# Side-chain changes in an antibody against a DUF488 family protein

A protein surface that mixes acidic, basic and hydrophobic side chains poses an awkward problem: a binder must cover the greasy parts while compensating any charges it strips of water. Here that surface belongs to a DUF488 family protein from Nocardiaceae, and the binder is an antibody Fv. All structures and outcomes are computed predictions, so real binding may differ.

Target sequence: MKRRKIVVERIYEQSGSENAVRLLVDRLWPRGIRRDELSFDDWAKELAPSSELRKWYGHDTTRFDTFSARYRAELDARPVREYLARVTPAADPHPIVLLTASKDLTHSHASVLADYLRTMV

Starting antibody: VH: EVQLVQSGAEVKKPGSSVKVSCKASGGTFRRFSFSWVRQAPGQGLEWMGVIATLLGTTNYAQKFQGRVTITADESTSTAYMELSSLRSEDTAVYYCARGRFLSGVFLSWGQGTLVTVSS VL: NFMLTQPHSVSESPGKTVTISCTRSSGDVEIYLVQWYQQRPGSAPTTVIYENDQRPSGVPDRFSGSIDSSSNSASLTISGLKTEDEADYYCQSHDAFKVIAVFGGGTKLTVL

The predicted pose of the binder on its target:
């Protein structure tokens, strides 16, 4: 099987792909989304940056390269490969959509996570 | 609102198997997880395992590994739990519980199915 | 891999407030989220709190949930106790990445 498709979308602006596994990857619950909302499959809070790293970054894009390196180091210490195997088993590969409330997807943790996960599929 | 209706009570002999069903109505069946939880008389709740219905992936509590099989049938919106090699200590009420996809959060519960194992 | 510890029983008078604790032995309670279930005698469990502090529709606002990161514990608080609140209460949580679910041993609430 070939590379699994991983894309990043804003939770407020979802494309609505029917076959994708949709994962909310923010540490904090997004404003304006009800807790009983069924528009995504899992709140993967465990994959989000630590509260300390999120606060340090503070949406300061001049820090993005350093943020990316530190976030990847956090992910290296977690059982991320085990998580992927459970939500997207290789025998039935579905696209993965990473959902975030962040406005700037290019400089968001979600884009760093997407690149990180692509090395594992 | 999701409602879960389970199959009726069963009386089984030691060494046999039982298969309990859990029919879901409401919501999108393929986007749910279904856990099975049992409760022996006078005891607490004991998690047995889960199926994430979209992908058919399962996880079982170590205690039941090798004896429990959890399945789902999207066409009938029904989840199943089969427990084999029954013993008297398997006498319990068996509940299904529904969560979000891979959620460990149980939002809806079935009414329970009494399984009695006796000679 | 982890345990949830609850008191065996609590009791309190109608109209008063009770708090039931649930201590998680390992893993951050904020990340792994805690649920609370009520089970009246002879009945199936029902969810009264999910994701630490959220009430499902239809659960009275006198039920509330909270967590304390310093003690790695969750609490179910029931104010304005009524006789129908007499039940067993179970906390529940999961391990990393939701592979295993664990219940506390349960707490019998007596309303006298």
């Amino acid at each position: 099987m070939k590379r699994r498709k991983i894309v990043v979308e804003r939770i407020y602006e979802q494309s609505g792909s029917e076959n994708a596994v949709r994962l909310l990857v923010d540490r904090l619950w997004p404003r304006g989304i009800r807790r009983d909302e069924l528009s995504f499959d899992d709140w993967a809070k465990e994959l989000a940056p630590s509260s300390e790293l999120r606060k340090w970054y503070g949406h300061d894009t001049t820090r993005f390269d350093t943020f990316s390196a530190r976030y990847r180091a956090e992910l290296d210490a977690r059982p991320v490969r085990e998580y992927l195997a459970r939500v997207t088993p290789a025998a039935d590969p579905h696209p993965i959509v990473l959902l975030t409330a962040s406005k700037d997807l290019t400089h968001s943790h979600a884009s760093v996570l997407a690149d990180y996960l692509r090395t594992m599929v | 609102e999701v409602q879960l209706v389970q199959s009726g009570a069963e009386v089984k002999k030691p060494g046999s198997s039982v298969k309990v069903s859990c029919k879901a109505s409401g919501g999108t069946f393929r986007r749910f997880s279904f856990s099975w939880v049992r409760q022996a008389p006078g005891q607490g709740l004991e998690w047995m395992g889960v199926i994430a219905t979209l992908l058919g992936t399962t996880n079982y509590a170590q205690k039941f590994q090798g004896r429990v099989t959890i399945t789902a049938d999207e066409s009938t919106s029904t989840a199943y739990m089969e427990l084999s090699s029954l013993r008297s200590e398997d006498t319990a009420v068996y509940y299904c519980a529904r969560g979000r996809f891979l959620s460990g959060v149980f939002l809806s519960w079935g009414q329970g199915t009494l399984v009695t194992v006796s000679s | 891999n982890f345990m949830l510890t609850q008191p065996h029983s609590v009791s309190e008078s109608p109209g008063k407030t009770v708090t039931i604790s649930c201590t998680r032995s390992s893993g951050d309670v904020e990340i792994y989220l805690v649920q609370w279930y009520q089970q009246r005698p002879g009945s199936a469990p029902t969810t009264v709190i999910y994701e630490n502090d959220q009430r499902p529709s239809g659960v009275p606002d006198r039920f509330s949930g909270s967590i304390d990161s310093s003690s790695n514990s969750a609490s179910l608080t029931i104010s304005g106790l009524k006789t129908e609140d007499e039940a067993d209460y179970y906390c529940q949580s999961h391990d990393a990445f939701k592979v295993i679910a664990v219940f506390g041993g349960g707490t019998k609430l007596t309303v006298l």

Residues are numbered sequentially along each chain. Each variant is made from the current lead, initially the starting antibody, and compared with it.

1. If I had to sum up the prediction for heavy-chain G104F in a word, it'd be better. This CDR-H3 glycine has no steady target contact, and phenylalanine only grazes target Arg86. Elsewhere, heavy-chain Leu54 gains packing on target His94, while heavy-chain Thr57 leaves target Pro89 and light-chain Val99 leaves target Arg86. The benefit may therefore be indirect, perhaps through a stiffer loop. The change is carried forward.

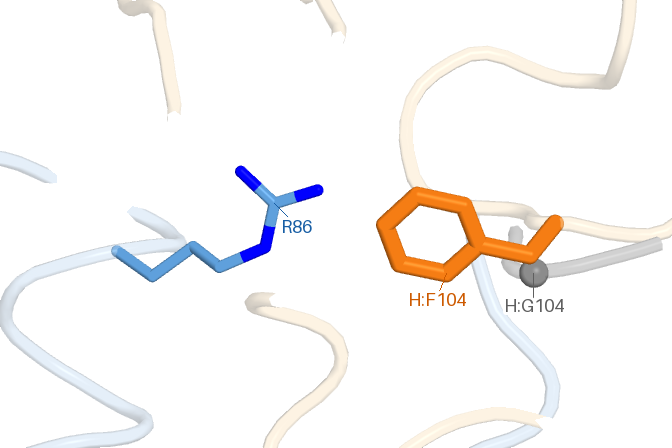
Heavy-chain G104F beside target Arg86, with the old residue gray, the new side chain orange and target residues blue. Dashes in these pictures mark polar contacts in a single prediction; the text follows the consensus of the predictions, so the two can differ.

2. If you make heavy-chain R100Y, predicted binding goes down sharply. The CDR-H3 arginine hydrogen-bonds to the backbone of target Arg35 and lies against target Phe40. Tyrosine trades both for packing on target Leu38, and hydrogen bonds to the target backbone at Glu18 and Asp41 also disappear. A rigid ring probably cannot reproduce arginine's reach and hydrogen-bonding geometry. Arginine stays.

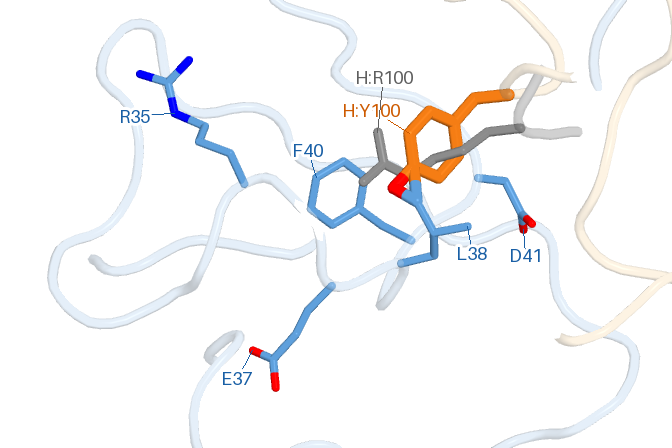
Heavy-chain R100Y with target Arg35, Glu37, Leu38, Phe40 and Asp41.

3. The modelled interaction of the heavy-chain L55I variant keeps roughly the strength of the current lead. In CDR-H2, isoleucine retains leucine's packing on target Pro89 and His94 and adds target Val87, but heavy-chain Leu102 loses its backbone hydrogen bond with target Asp41. Either aliphatic shape seems to suit this patch, and leucine is kept.

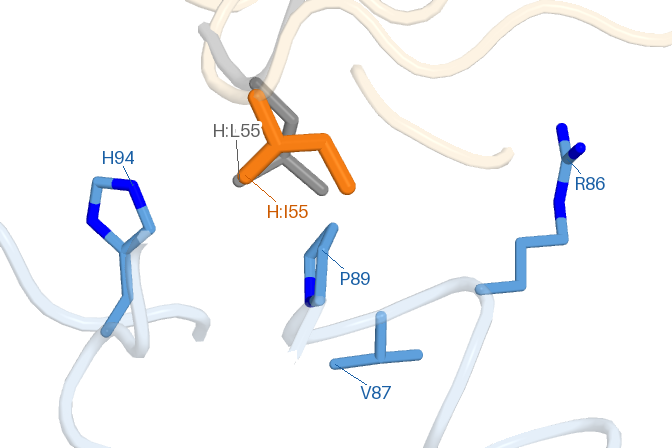
Heavy-chain L55I with target Arg86, Val87, Pro89 and His94.

4. For the light-chain K98Y variant, predicted affinity holds about steady. The CDR-L3 lysine forms salt bridges with target Asp42 and Glu46 and hydrogen bonds with target Trp43 and Arg86, whereas tyrosine merely brushes that arginine. New packing by light-chain Phe97 and Val99 may compensate, but other contacts are lost too, so the tie is not fully explained. Lysine stays.

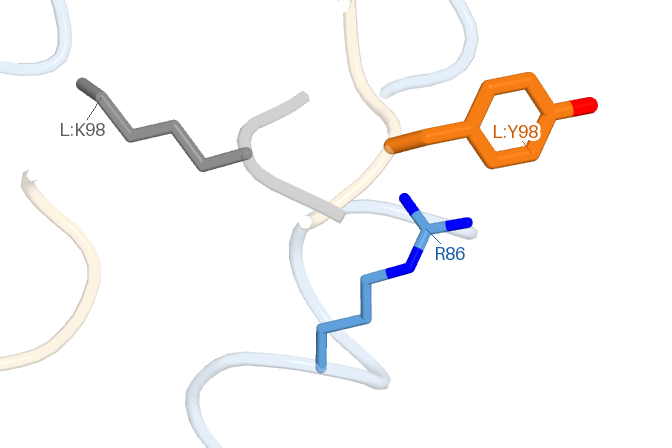
Light-chain K98Y near target Arg86, with the old binder laid onto the new pose.

5. After heavy-chain F104W, the computed affinity is about the same. Tryptophan, like phenylalanine, makes only glancing contact with target Arg86. The larger ring appears to offer nothing extra, which fits an indirect role for this position. The current lead keeps phenylalanine.

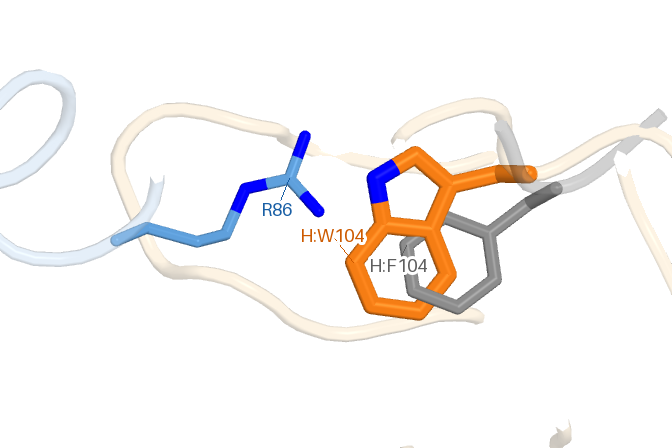
Heavy-chain F104W beside target Arg86.

6. My short verdict on heavy-chain R31E is that it is predicted to be far worse. The CDR-H1 arginine forms a salt bridge with target Asp41 and hydrogen-bonds to the target backbone at Glu18 and Ala20. With glutamate, the antibody cannot be placed reliably, so there are no new contacts to read. Presumably a carboxylate repels the aspartate, and it cannot donate those hydrogen bonds. The change is dropped.

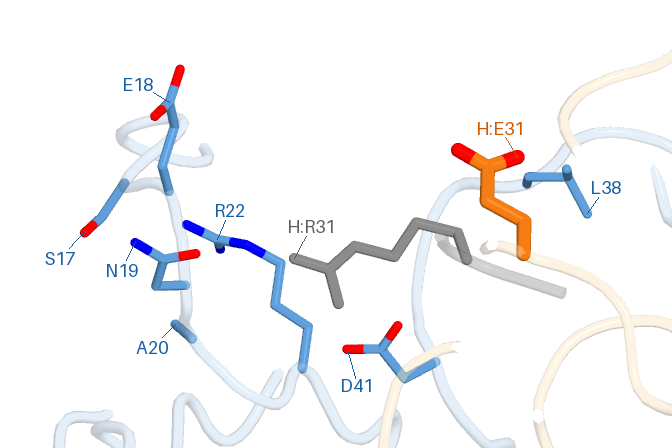
Heavy-chain R31E with nearby target residues including Glu18, Ala20, Arg22 and Asp41.

7. If you make light-chain E51A, expected binding falls steeply. The CDR-L2 glutamate pairs with target Arg35 and rests against target Trp43. Alanine keeps the tryptophan contact but gives up the salt bridge. That lost charge pair is the likeliest cause, although light-chain Ile31 and Lys98 also lose contacts. Glutamate stays.

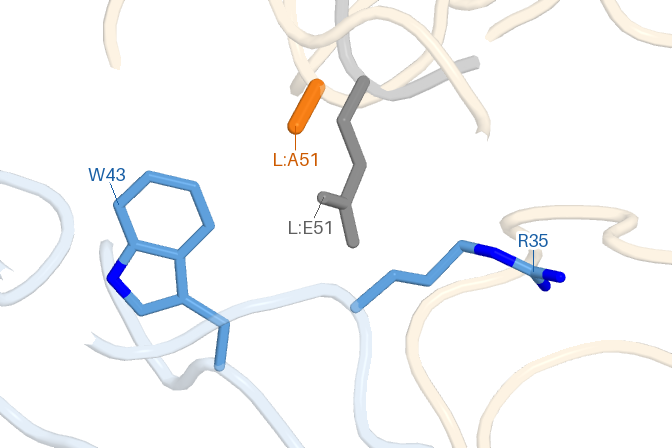
Light-chain E51A with target Arg35 and Trp43.

8. The interaction made by the light-chain A96G variant is predicted to gain strength over the current lead. This CDR-L3 alanine scarcely reaches target Glu46, and glycine has no steady contact in this variant. Next door, light-chain Phe97 gains packing on that glutamate, while heavy-chain Arg31 loses packing on target Asp41. Glycine's backbone freedom may let the loop settle more comfortably. The change joins heavy-chain G104F in the current lead.

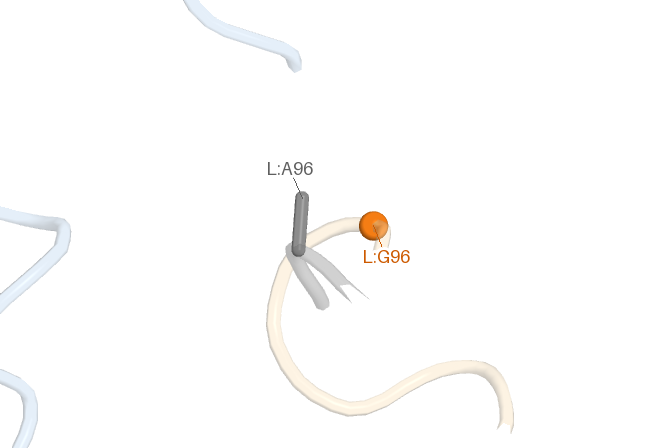
Light-chain A96G, with no target residue close enough to be drawn.

9. For the light-chain I31H variant, modelled affinity is essentially unchanged. The CDR-L1 isoleucine lies against target Arg27, Lys45 and Glu46, and histidine keeps only the arginine contact. Meanwhile, light-chain Glu30 exchanges its salt bridge to target Arg27 for a hydrogen bond to target Ser51. This loop seems able to rearrange at little cost. Isoleucine is retained.

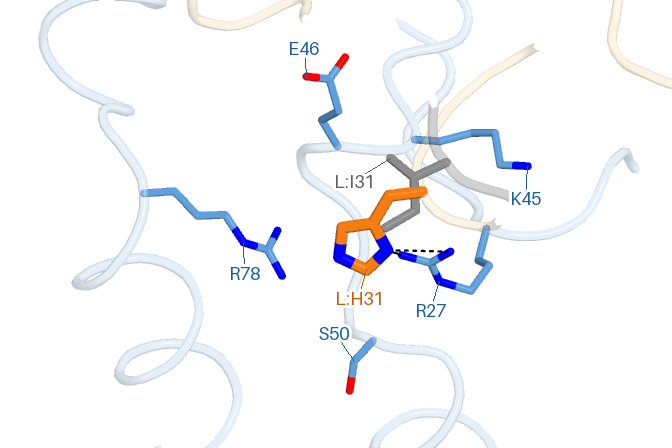
Light-chain I31H with target Arg27, Lys45, Glu46, Ser50 and Arg78.

10. After light-chain L33F, the predicted affinity is lower. Both side chains pack from CDR-L1 onto target Trp43 and Lys45, so their own contacts do not explain the drop. Light-chain Ile31 does lose its hold on that lysine, which could mean the ring crowds its neighbours. Leucine stays.

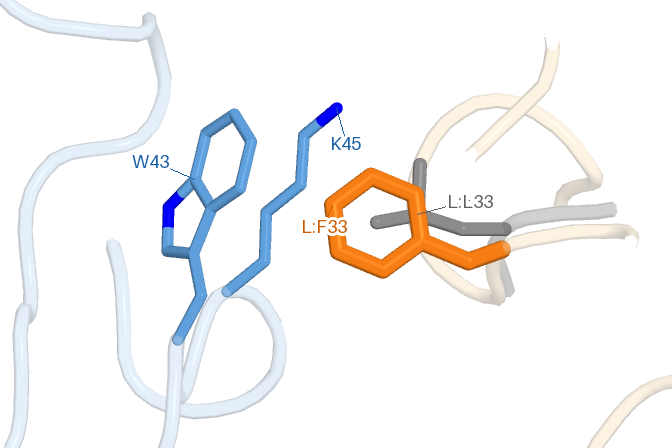
Light-chain L33F with target Trp43 and Lys45.

11. Summed up briefly, the prediction for heavy-chain L102D is much worse. The CDR-H3 leucine sits against target Asp42 and Val87, and its backbone hydrogen-bonds with that of target Asp41. The aspartate variant yields no trustworthy arrangement of the complex. I suspect it is too costly to bury a negative charge beside a valine and acidic side chains. The change is dropped.

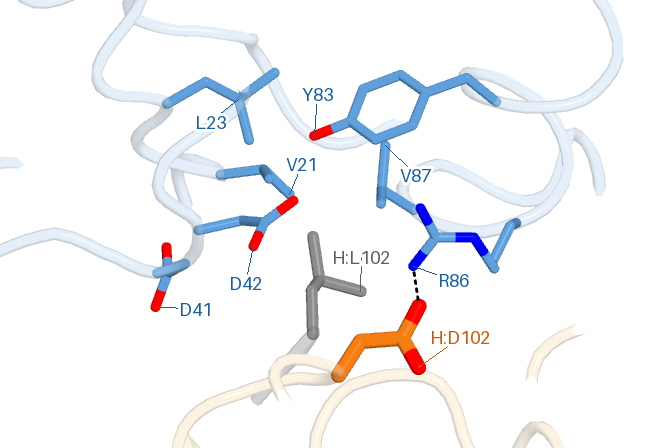
Heavy-chain L102D with surrounding target residues including Val21, Leu23, Asp41, Asp42 and Val87.

12. If you make light-chain L33D, computed binding goes down. Aspartate gains a salt bridge with target Lys45 but forfeits leucine's packing on that lysine and on target Trp43. Taken with the phenylalanine result, this suggests that a hydrophobic side chain of moderate size is worth more here than a charge pair. Leucine again stays.

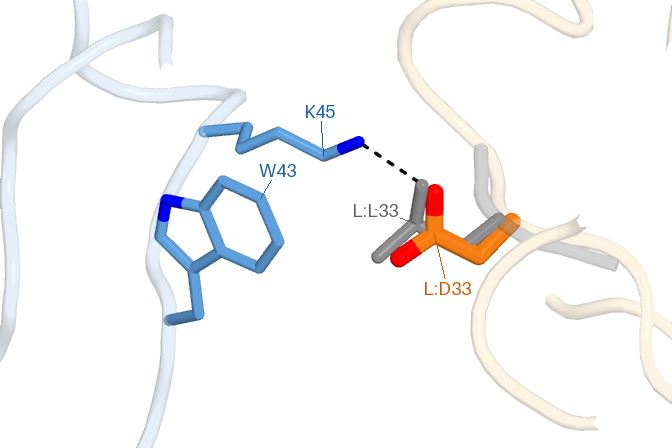
Light-chain L33D with target Trp43 and Lys45.

13. The light-chain K98R variant is expected to bind about as strongly as the current lead. In the current lead this lysine no longer has any steady target contact, and arginine finds none either. As with tyrosine, the side chain seems to matter little. Lysine is kept.

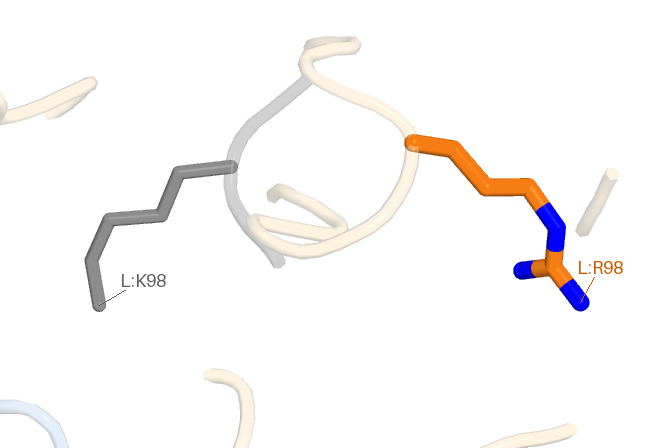
Light-chain K98R, with the old binder laid onto the new pose and no target residue near enough to be drawn.

14. For the heavy-chain R31S variant, predicted affinity declines greatly. Serine makes no lasting contact, losing the salt bridge to target Asp41 and the hydrogen bonds to the target backbone at Glu18 and Ala20. Because serine is neutral, the earlier glutamate result probably reflects more than repulsion: arginine's own interactions appear to be needed. Arginine stays.

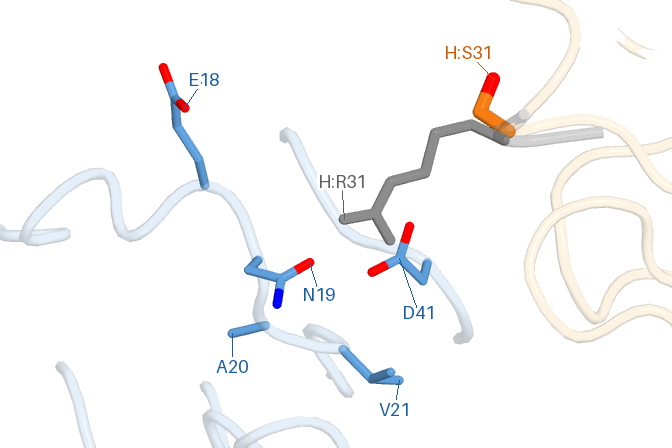
Heavy-chain R31S with target Glu18, Asn19, Ala20, Val21 and Asp41.

15. After heavy-chain F101L, the modelled affinity is higher. The CDR-H3 phenylalanine touches target Val21 and Asp41, and leucine keeps only the latter. However, heavy-chain Arg100 gains a hydrogen bond to the backbone of target Phe40 and packing on target Asp41. Light-chain Glu51 also gains contact with target Trp43, while heavy-chain Leu55 leaves target Pro89. The smaller side chain may let the adjacent arginine seat better. The change is kept.

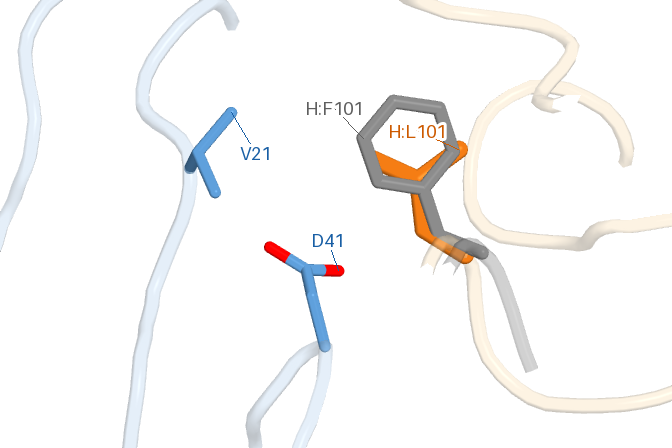
Heavy-chain F101L with target Val21 and Asp41.

The best design overall combines heavy-chain F101L/G104F with light-chain A96G. It is predicted to bind far better than the starting antibody, and its interface is modelled with confidence.

Final antibody: VH: EVQLVQSGAEVKKPGSSVKVSCKASGGTFRRFSFSWVRQAPGQGLEWMGVIATLLGTTNYAQKFQGRVTITADESTSTAYMELSSLRSEDTAVYYCARGRLLSFVFLSWGQGTLVTVSS VL: NFMLTQPHSVSESPGKTVTISCTRSSGDVEIYLVQWYQQRPGSAPTTVIYENDQRPSGVPDRFSGSIDSSSNSASLTISGLKTEDEADYYCQSHDGFKVIAVFGGGTKLTVL

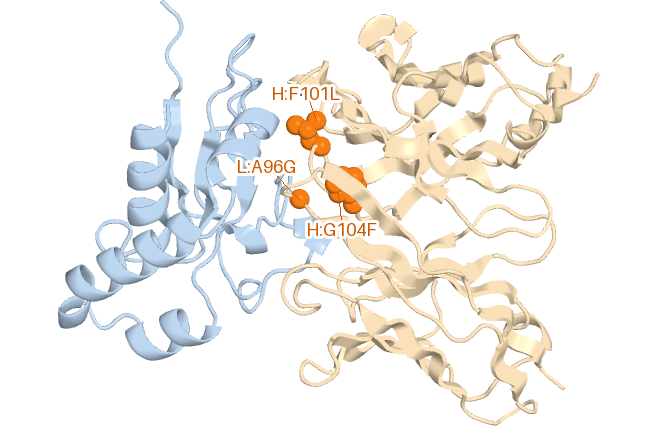
The whole final complex, with the target pale blue, the binder pale orange and side chains that differ from the start as orange spheres.

Against this target, the predictions favor arginines at heavy-chain 31 and 100, which reach the target backbone on and around the stretch bearing Asp41, and a glutamate at light-chain 51 to pair with target Arg35. They also favor leucine at heavy-chain 102, against target Val87, and at light-chain 33, against target Trp43 and Lys45. Around these anchors they prefer leucine at heavy-chain 101, an aromatic residue at heavy-chain 104 and glycine at light-chain 96, whose backbone hydrogen-bonds to target Glu46 and Arg86 in the final model. Heavy-chain 55 accepts leucine or isoleucine, and light-chain 31 and 98 tolerate the replacements tried. The changes to avoid, on these predictions, are removing an anchoring charge, putting an acid at heavy-chain 31 or 102, and making light-chain 33 aromatic or acidic.